Student: The target is a DUF2059 domain-containing protein from an unclassified Colwellia.

Target sequence: MRIFIFLVLISTSNFASANSSVDAENEGEAVGILFGYLKEVDVYKFMCSKYAPEMKETISRATDDWMNRNNTIVASLLSGLERTPENEVNELLAVAQKTSRNRIILFNKLSKTEQGELCSKMVTGLTEDTVKQKYPLAIKHLSK

Starting minibinder: MKRKREEEEEEDEEDFKEFMKNEDSLLVYLIKNALDNNDDDDDSTRVALTVLRRLAKSFVKMYEEFEEEEE

Co-folded model of the target and the binder:
Amino acid sequence: MRIFIFLVLISTSNFASANSSVDAENEGEAVGILFGYLKEVDVYKFMCSKYAPEMKETISRATDDWMNRNNTIVASLLSGLERTPENEVNELLAVAQKTSRNRIILFNKLSKTEQGELCSKMVTGLTEDTVKQKYPLAIKHLSK
Amino acid sequence: MKRKREEEEEEDEEDFKEFMKNEDSLLVYLIKNALDNNDDDDDSTRVALTVLRRLAKSFVKMYEEFEEEEE
């Protein structure tokens, strides 16, 4: 259980791309996947608000709408984190920090056009619940 | 080329530090929402406060590591 949280978080990709990630086999992996997705959203919400400010309100609205639609899944994430051993939560946070730093570096290497496209992809992913298409088993574990 | 690269690395570090201080994280929002919407549910409140406590301990540790790296 302990090592799988690391592997799942590391393997998350931009806005739940369907082609490159292992889905959850259990609740612990589902917690890692959803936590990683929310951290990816946090990073790009911050970077897009700063470097594509015309999208700031759209991003905020899409995020709020996603949270409202998925409040049961989110409550299950909190319960799963509470049940996760503290050392594994600490490792999850450390990996999320490292991944967030790398995402910021990559975002800053993009052109303005590419940044806008990435920010639009994030909004579309939130609006269409693409994380449910990429990680249907993780969502299933967290929908109980 | 090397000087531009160093300026880009400094911007990346400043952005990362600013991000880490950002109070608008989705997880903080989730914890606040759970606390606000479950005034009679002791179990939901207990879970939210436990997760908040663990996150706060980890954020303090990560913030201390940032200060050491600036040396």

Tutor: All structures and effects on binding discussed here are computed, not measured.

Student: What does Phe16Leu/Phe19His do to the binder?

Tutor: In its first helix, Phe16 lies against target Gln97, Arg101 and Ile104, and Phe19 against Asp42, Val43, Phe46, Ser100 and Ile104. The variant is predicted to diminish binding, and has no reliable placement. Smaller or more polar side chains may fill this patch poorly, though either mutation could be responsible.

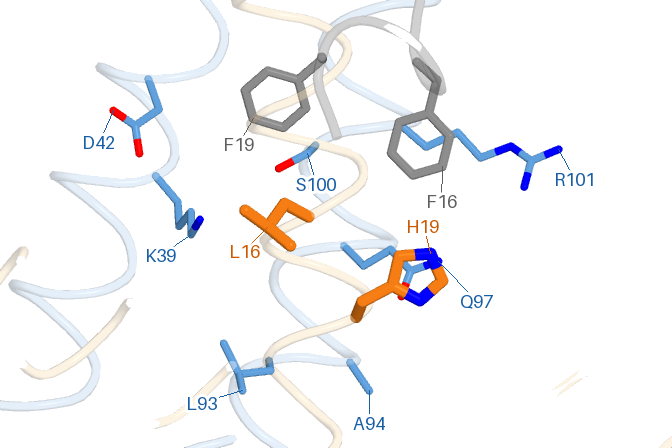
Phe16Leu/Phe19His overlaid on the baseline near target Asp42, Gln97, Ser100 and Arg101, with old side chains gray, new ones orange and target residues blue. In every panel, a dashed line is a polar contact in that particular model; some don't hold up in repeat predictions, and the text doesn't count them.

Student: And Leu55Gln?

Tutor: Leu55, in the third helix, touches target Leu93. The calculation disfavors the mutation and finds no dependable pose. A polar amide is probably a poor partner for that leucine.

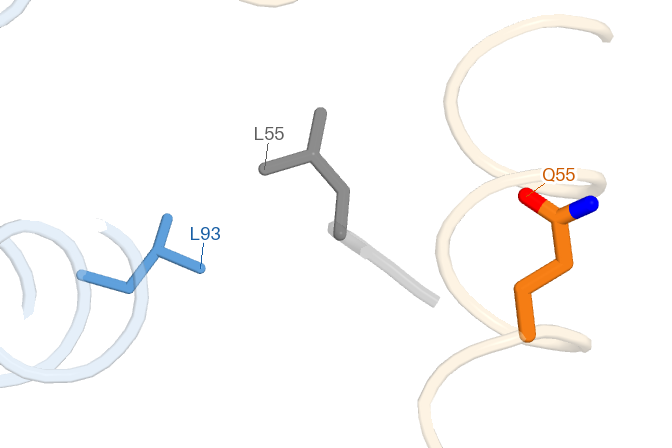
Leu55Gln overlaid on the baseline beside target Leu93.

Student: What about Leu30Phe?

Tutor: Leu30, in the second helix, meets target Met67 and Val74. Phenylalanine is predicted to boost binding, so this becomes the baseline. The ring keeps those partners and reaches Asn71, Ala75 and Leu78, apparently filling spare room on a largely hydrophobic surface. Binder Leu27 and Ile31 also gain contact with Leu78, while Leu26 and Tyr29 lose some packing.

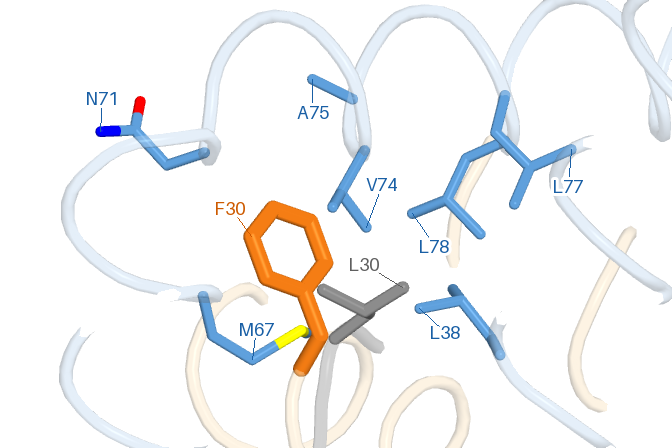
Leu30Phe with target Met67, Asn71, Val74, Ala75 and Leu78.

Student: How does Glu18Tyr/Asp24Arg fare?

Tutor: Glu18 rests on target Phe46 and forms a salt bridge with Lys50; Asp24, in a loop, only grazes target Asp42. The pair is disfavored by the calculation. Tyr18 retains Phe46 but loses the salt bridge, a plausible cost, although Arg24, still hardly in contact, may contribute.

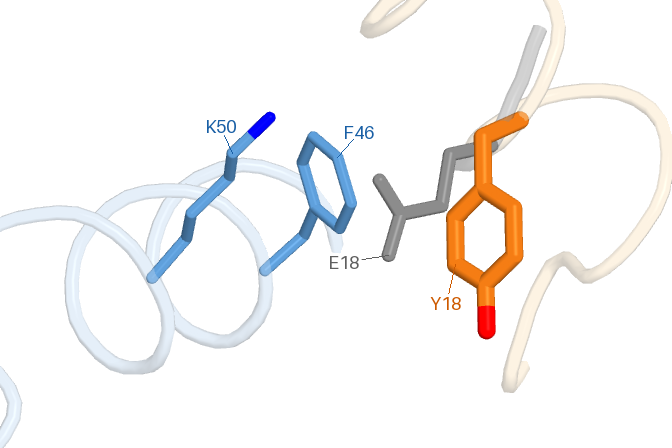
Glu18Tyr with target Phe46 and Lys50.

Student: And Glu13Asn/Met62Leu?

Tutor: Glu13 makes a salt bridge with target Arg101, and Met62, in the third helix, sits against Leu93, Ala94 and Gln97. Together the mutations are predicted to boost binding, and both are kept. Asn13 hydrogen-bonds to Arg101, while Leu62 has the same partners as methionine. These contacts don't explain the gain or show which mutation supplies it.

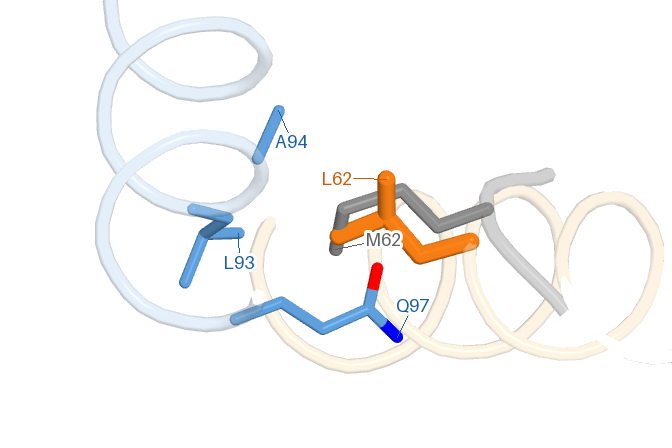
Met62Leu with target Leu93, Ala94 and Gln97.

Student: What happens with Asp15Glu/Ile31Val?

Tutor: Asp15 touches target Met47, pairs with Lys50 and hydrogen-bonds to Tyr51 and Asn108. Ile31 leans on target Leu78. Predicted binding is sharply diminished, with no trustworthy pose. Glutamate keeps the charge but may overshoot those polar partners, and valine may fall short of Leu78; the two effects can't be separated.

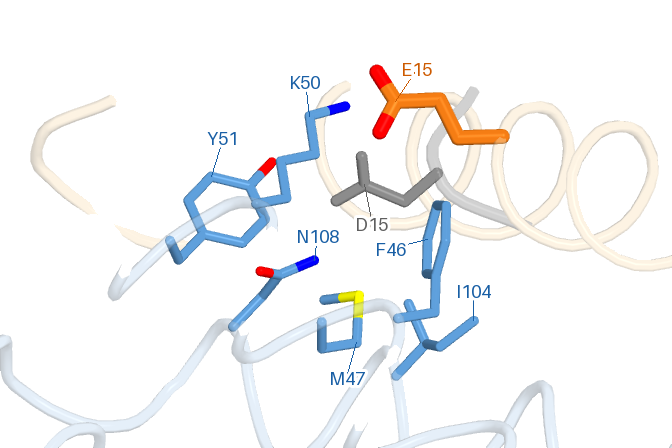
Asp15Glu overlaid on the baseline near target Met47, Lys50, Tyr51 and Asn108.

Student: What about Arg5Leu/Ser25Asp?

Tutor: Arg5 has no lasting contact with the target, and Ser25, in the loop before the second helix, just brushes target Lys39 and Asp42. The calculation strongly disfavors this variant and cannot place it reliably. Such sparse contacts explain little. Asp25 might repel target Asp42 or disturb the loop, but that is conjecture.

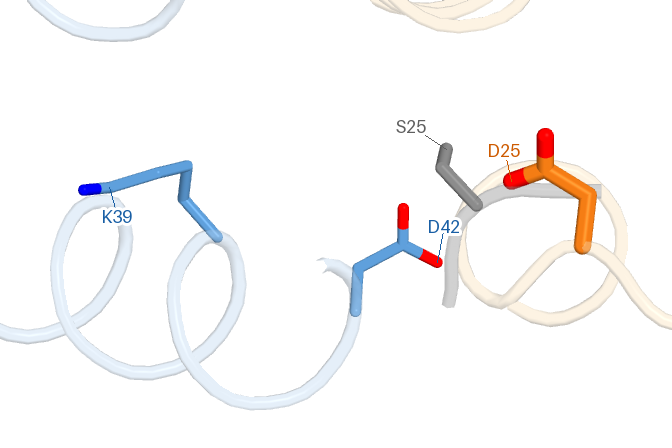
Ser25Asp with target Lys39 and Asp42.

Student: And Leu26Phe?

Tutor: Leu26, early in the second helix, contacts target Val41 and Met67, and there is a backbone hydrogen bond with target Asp42. The mutation is predicted to diminish binding. The ring meets Phe35, Leu38 and Asp42 instead, the hydrogen bond disappears, and binder Leu27 loses target Phe35 and Leu77. The extra bulk seems to displace existing packing.

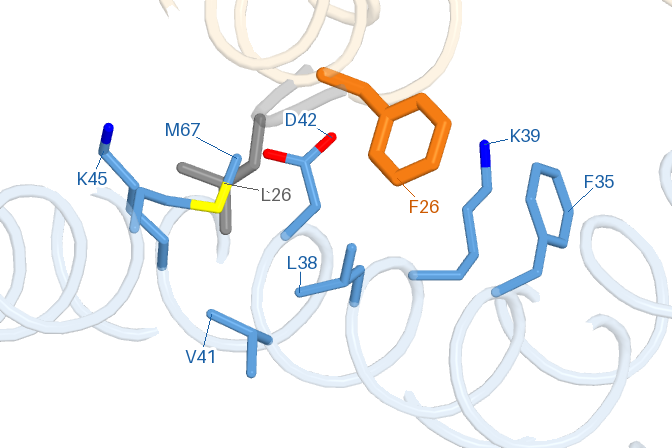
Leu26Phe with target Phe35, Leu38, Val41, Asp42 and Med67.

Student: What does Phe19Ala do?

Tutor: Phe19 spans target Asp42, Val43, Phe46, Ser100 and Ile104. Alanine is heavily disfavored by the calculation, and no convincing pose remains. This mutation comes alone, so it suggests that the ring is an anchor whose space a methyl group cannot fill.

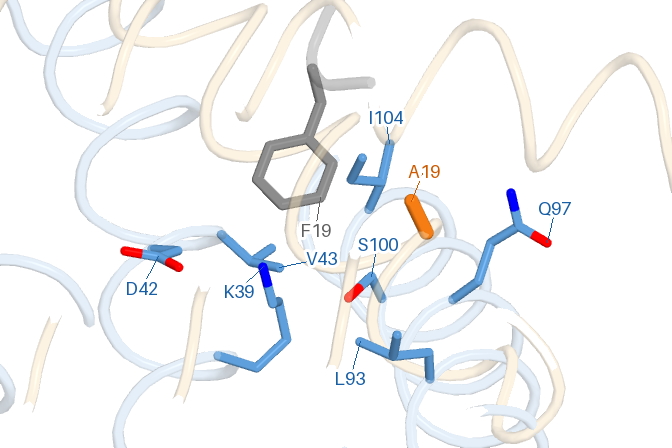
Phe19Ala overlaid on the baseline near target Asp42, Val43, Ser100 and Ile104.

Student: And Phe16Tyr?

Tutor: Phe16 lies along target Gln97, Arg101 and Ile104. The calculation favors tyrosine, which joins the baseline. It keeps the packing on Arg101 and Ile104 and hydrogen-bonds to Gln97, while binder Phe66 and Glu69 also engage Arg101. A ring with a polar tip plausibly suits this mixed surface, though the hydrogen bond doesn't persist in later baseline structures.

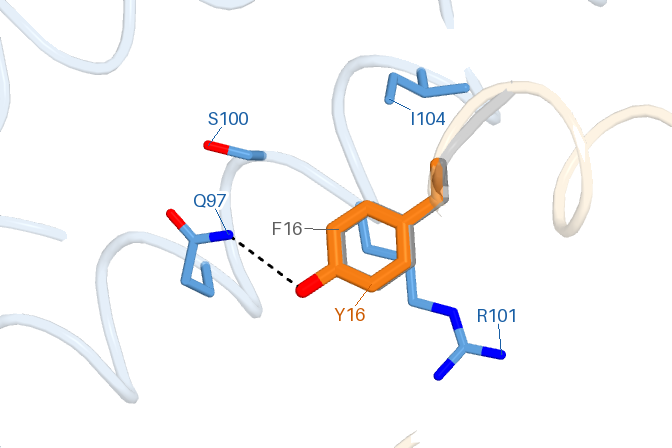
Phe16Tyr with target Gln97, Ser100, Arg101 and Ile104.

Student: How about Asp12Asn/Asp42Glu?

Tutor: Asp12 touches target Ile105 and hydrogen-bonds to Asn108; the binder's own Asp42, in the third helix, has no stable target contact. The pair is predicted to boost binding and is carried forward. Asn12 keeps the same partners and Glu42 gains none, so the contacts leave the improvement unexplained. A neutral amide might sit more easily beside isoleucine, but neither mutation is isolated.

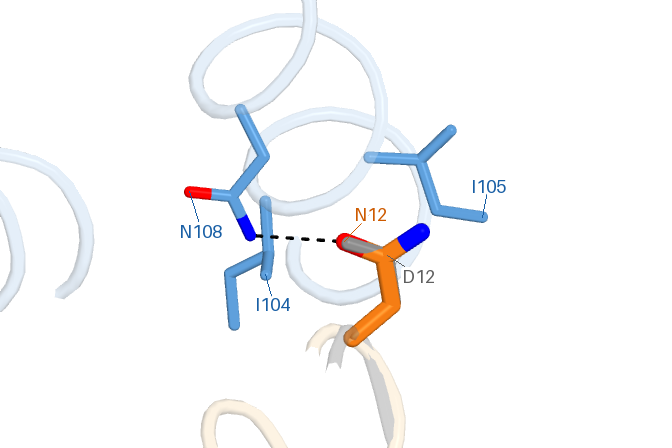
Asp12Asn with target Ile104, Ile105 and Asn108.

Student: What about Tyr16Met?

Tutor: Tyr16 rests against target Arg101 and Ile104. Methionine is predicted to diminish binding greatly, leaving the pose uncertain. Along with the earlier leucine variant, this suggests the site wants a flat aromatic ring, and that hydrophobicity alone is insufficient.

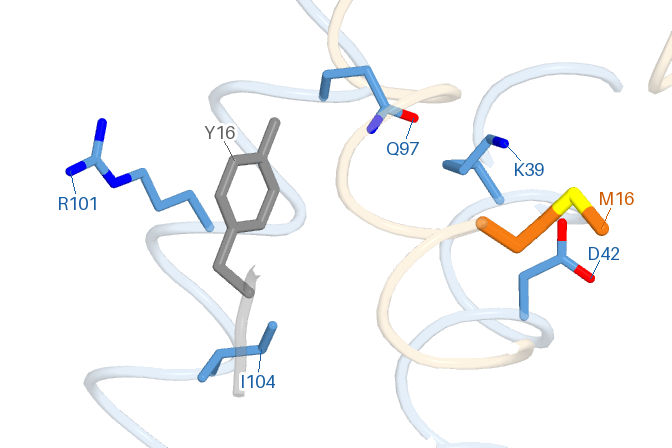
Tyr16Met overlaid on the baseline near target Gln97, Arg101 and Ile104.

Student: And Glu11Asp/Val51Gly?

Tutor: Glu11 hydrogen-bonds to target Tyr51, and Val51, in the third helix, nestles against Leu78, Leu81 and Glu82. This variant is strongly disfavored by the calculation. The shorter Asp11 loses its bond, Gly51 scarcely reaches Leu78, and binder Leu27 loses target Leu77 and Leu78. Glycine probably leaves a gap and may loosen the helix, though both mutations could matter.

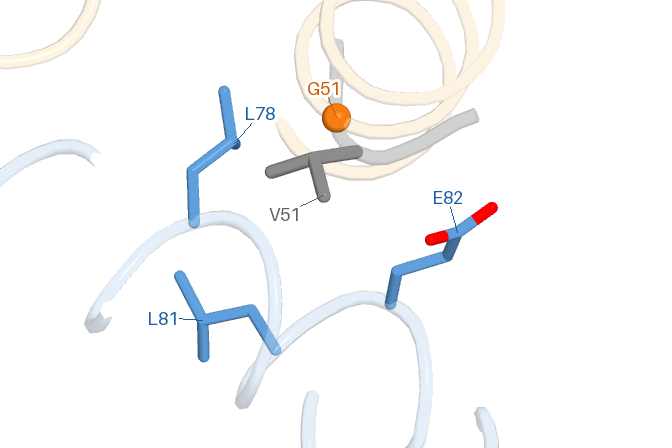
Val51Gly with target Leu78, Leu81 and Glu82.

Student: What does Leu26Phe/Phe59Gln give?

Tutor: Leu26 still contacts target Val41, Met67 and Asp42, while Phe59, in the third helix, touches Gln97. The combination is predicted to diminish binding steeply, and the binder adopts a different pose. Phe26 meets target Leu38, Val41, Asp42 and Thr63, keeping the backbone bond, and Gln59 hydrogen-bonds to Ser100. Leu26Phe was already disfavored alone on an earlier baseline; losing the ring at 59 may add to the cost.

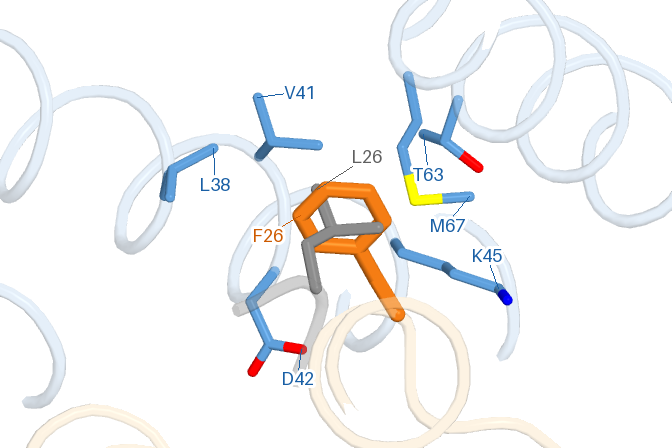
Leu26Phe with target Leu38, Val41, Asp42, Thr63 and Met67.

Student: And Glu18Gln/Leu27Val?

Tutor: Glu18 has its contacts with target Phe46 and Lys50, and Leu27 sits among Phe35, Leu77 and Leu78. The calculation disfavors the pair. Gln18 keeps Phe46 but loses the salt bridge, as tyrosine did. Val27 makes no steady contact, and binder Leu26 and Phe30 both lose target Met67. Lost charge and shorter reach are both plausible causes.

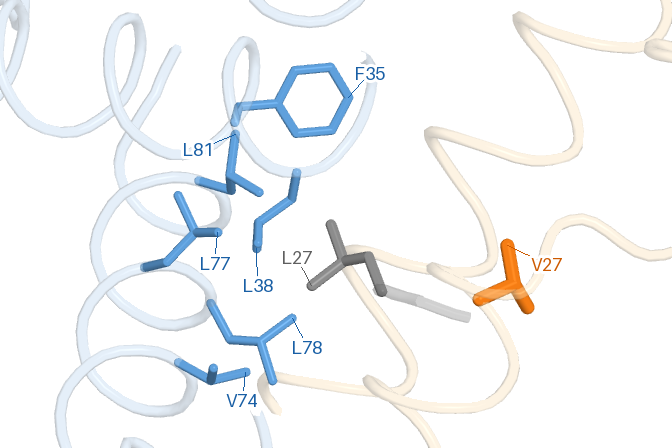
Leu27Val with target Phe35, Leu77 and Leu78.

Student: What about Asp15Val/Phe19Met?

Tutor: Asp15 holds the polar network with target Lys50, Tyr51 and Asn108, and Phe19 covers the patch around Val43, Phe46 and Ile104. Predicted binding is much diminished, and no reliable pose emerges. Valine cannot make aspartate's side-chain bonds, and methionine lacks the ring's broad face; either could account for it.

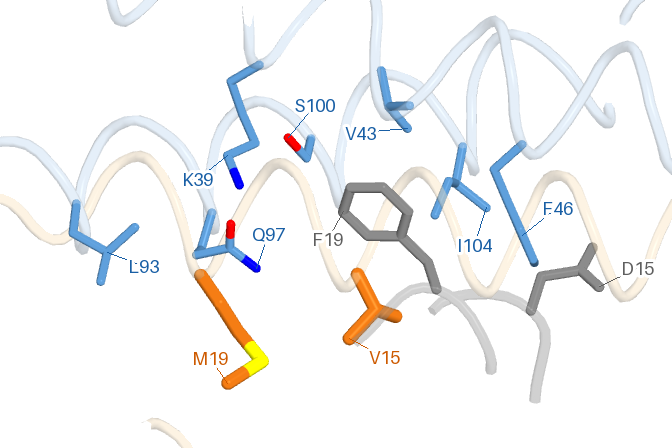
Asp15Val/Phe19Met overlaid on the baseline near target Val43, Phe46, Ser100 and Ile104.

Student: And Leu27Met/Leu62Gln?

Tutor: Leu27 contacts target Phe35, Leu77 and Leu78; Leu62 contacts Leu93, Ala94 and Gln97. These mutations are disfavored by the calculation. Met27 finds no stable partner, Gln62 retains only Ala94, and the second helix's contacts shift much as they did with Val27. Leucine's shape may matter at 27 and a nonpolar side chain at 62, though their shares are unknown.

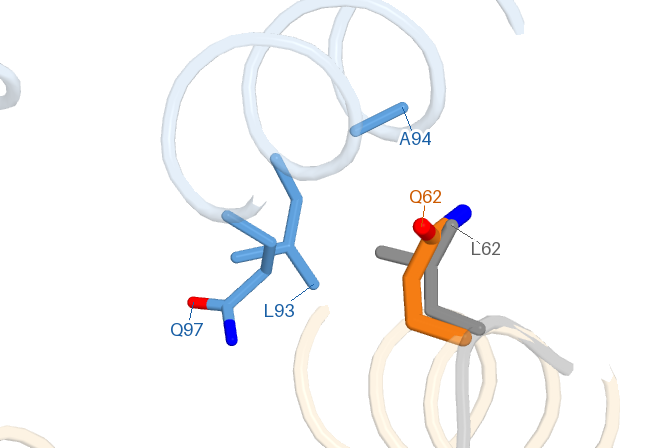
Leu62Gln with target Leu93, Ala94 and Gln97.

Student: What does Asn33Ser do?

Tutor: Asn33, in the second helix, has no persistent target contact. Predicted binding is essentially unchanged, and the baseline stays. Serine makes no steady contact either, as expected for a position outside the interface, although binder Phe59 loses target Gln97.

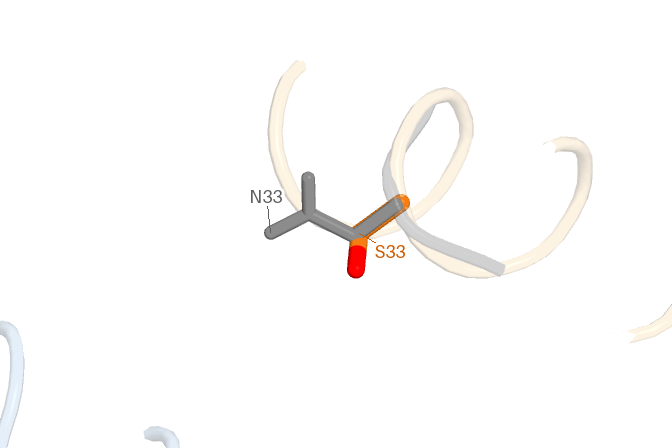
Asn33Ser, with no target residue near enough to be drawn.

Student: Which design comes out best overall?

Tutor: The one carrying Asp12Asn/Glu13Asn/Phe16Tyr/Leu30Phe/Asp42Glu/Met62Leu. The calculation favors it far above the start and models its interface with confidence.

Its sequence is: MKRKREEEEEENNEDYKEFMKNEDSLLVYFIKNALDNNDDDEDSTRVALTVLRRLAKSFVKLYEEFEEEEE

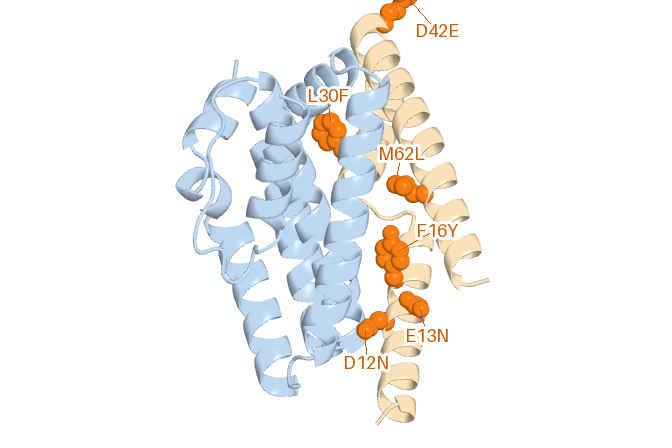
The final complex, with the target pale blue, the binder pale orange and side chains that differ from the start as orange spheres.

Student: So what does this target want from a binder?

Tutor: The predictions favor aromatic anchors on the first helix: Phe19 against target Val43, Phe46 and Ile104, and Tyr16 along Arg101 and Ile104. Beside them, they favor keeping Asp15 and Glu18 for target Lys50, and Glu11 for Tyr51, with asparagines at 12 and 13 facing Asn108 and Arg101. The evidence for these polar positions comes from paired mutations, so it is less firm.

On the second helix, the favored arrangement is Phe30 filling the surface from target Met67 to Leu78, with leucines at 26 and 27. On the third, it is nonpolar side chains: Val51 against target Leu78 and Leu81, Leu55 near Phe35, and Leu62 on Leu93 and Ala94.

The predictions argue against removing the rings at 16 and 19, enlarging Leu26 to phenylalanine, or making Leu55 polar. More tentatively, they discourage altering Asp15, neutralizing Glu18, shrinking Val51, replacing Leu27, putting glutamine at 59 or 62, and adding negative charge at 25, near target Asp42.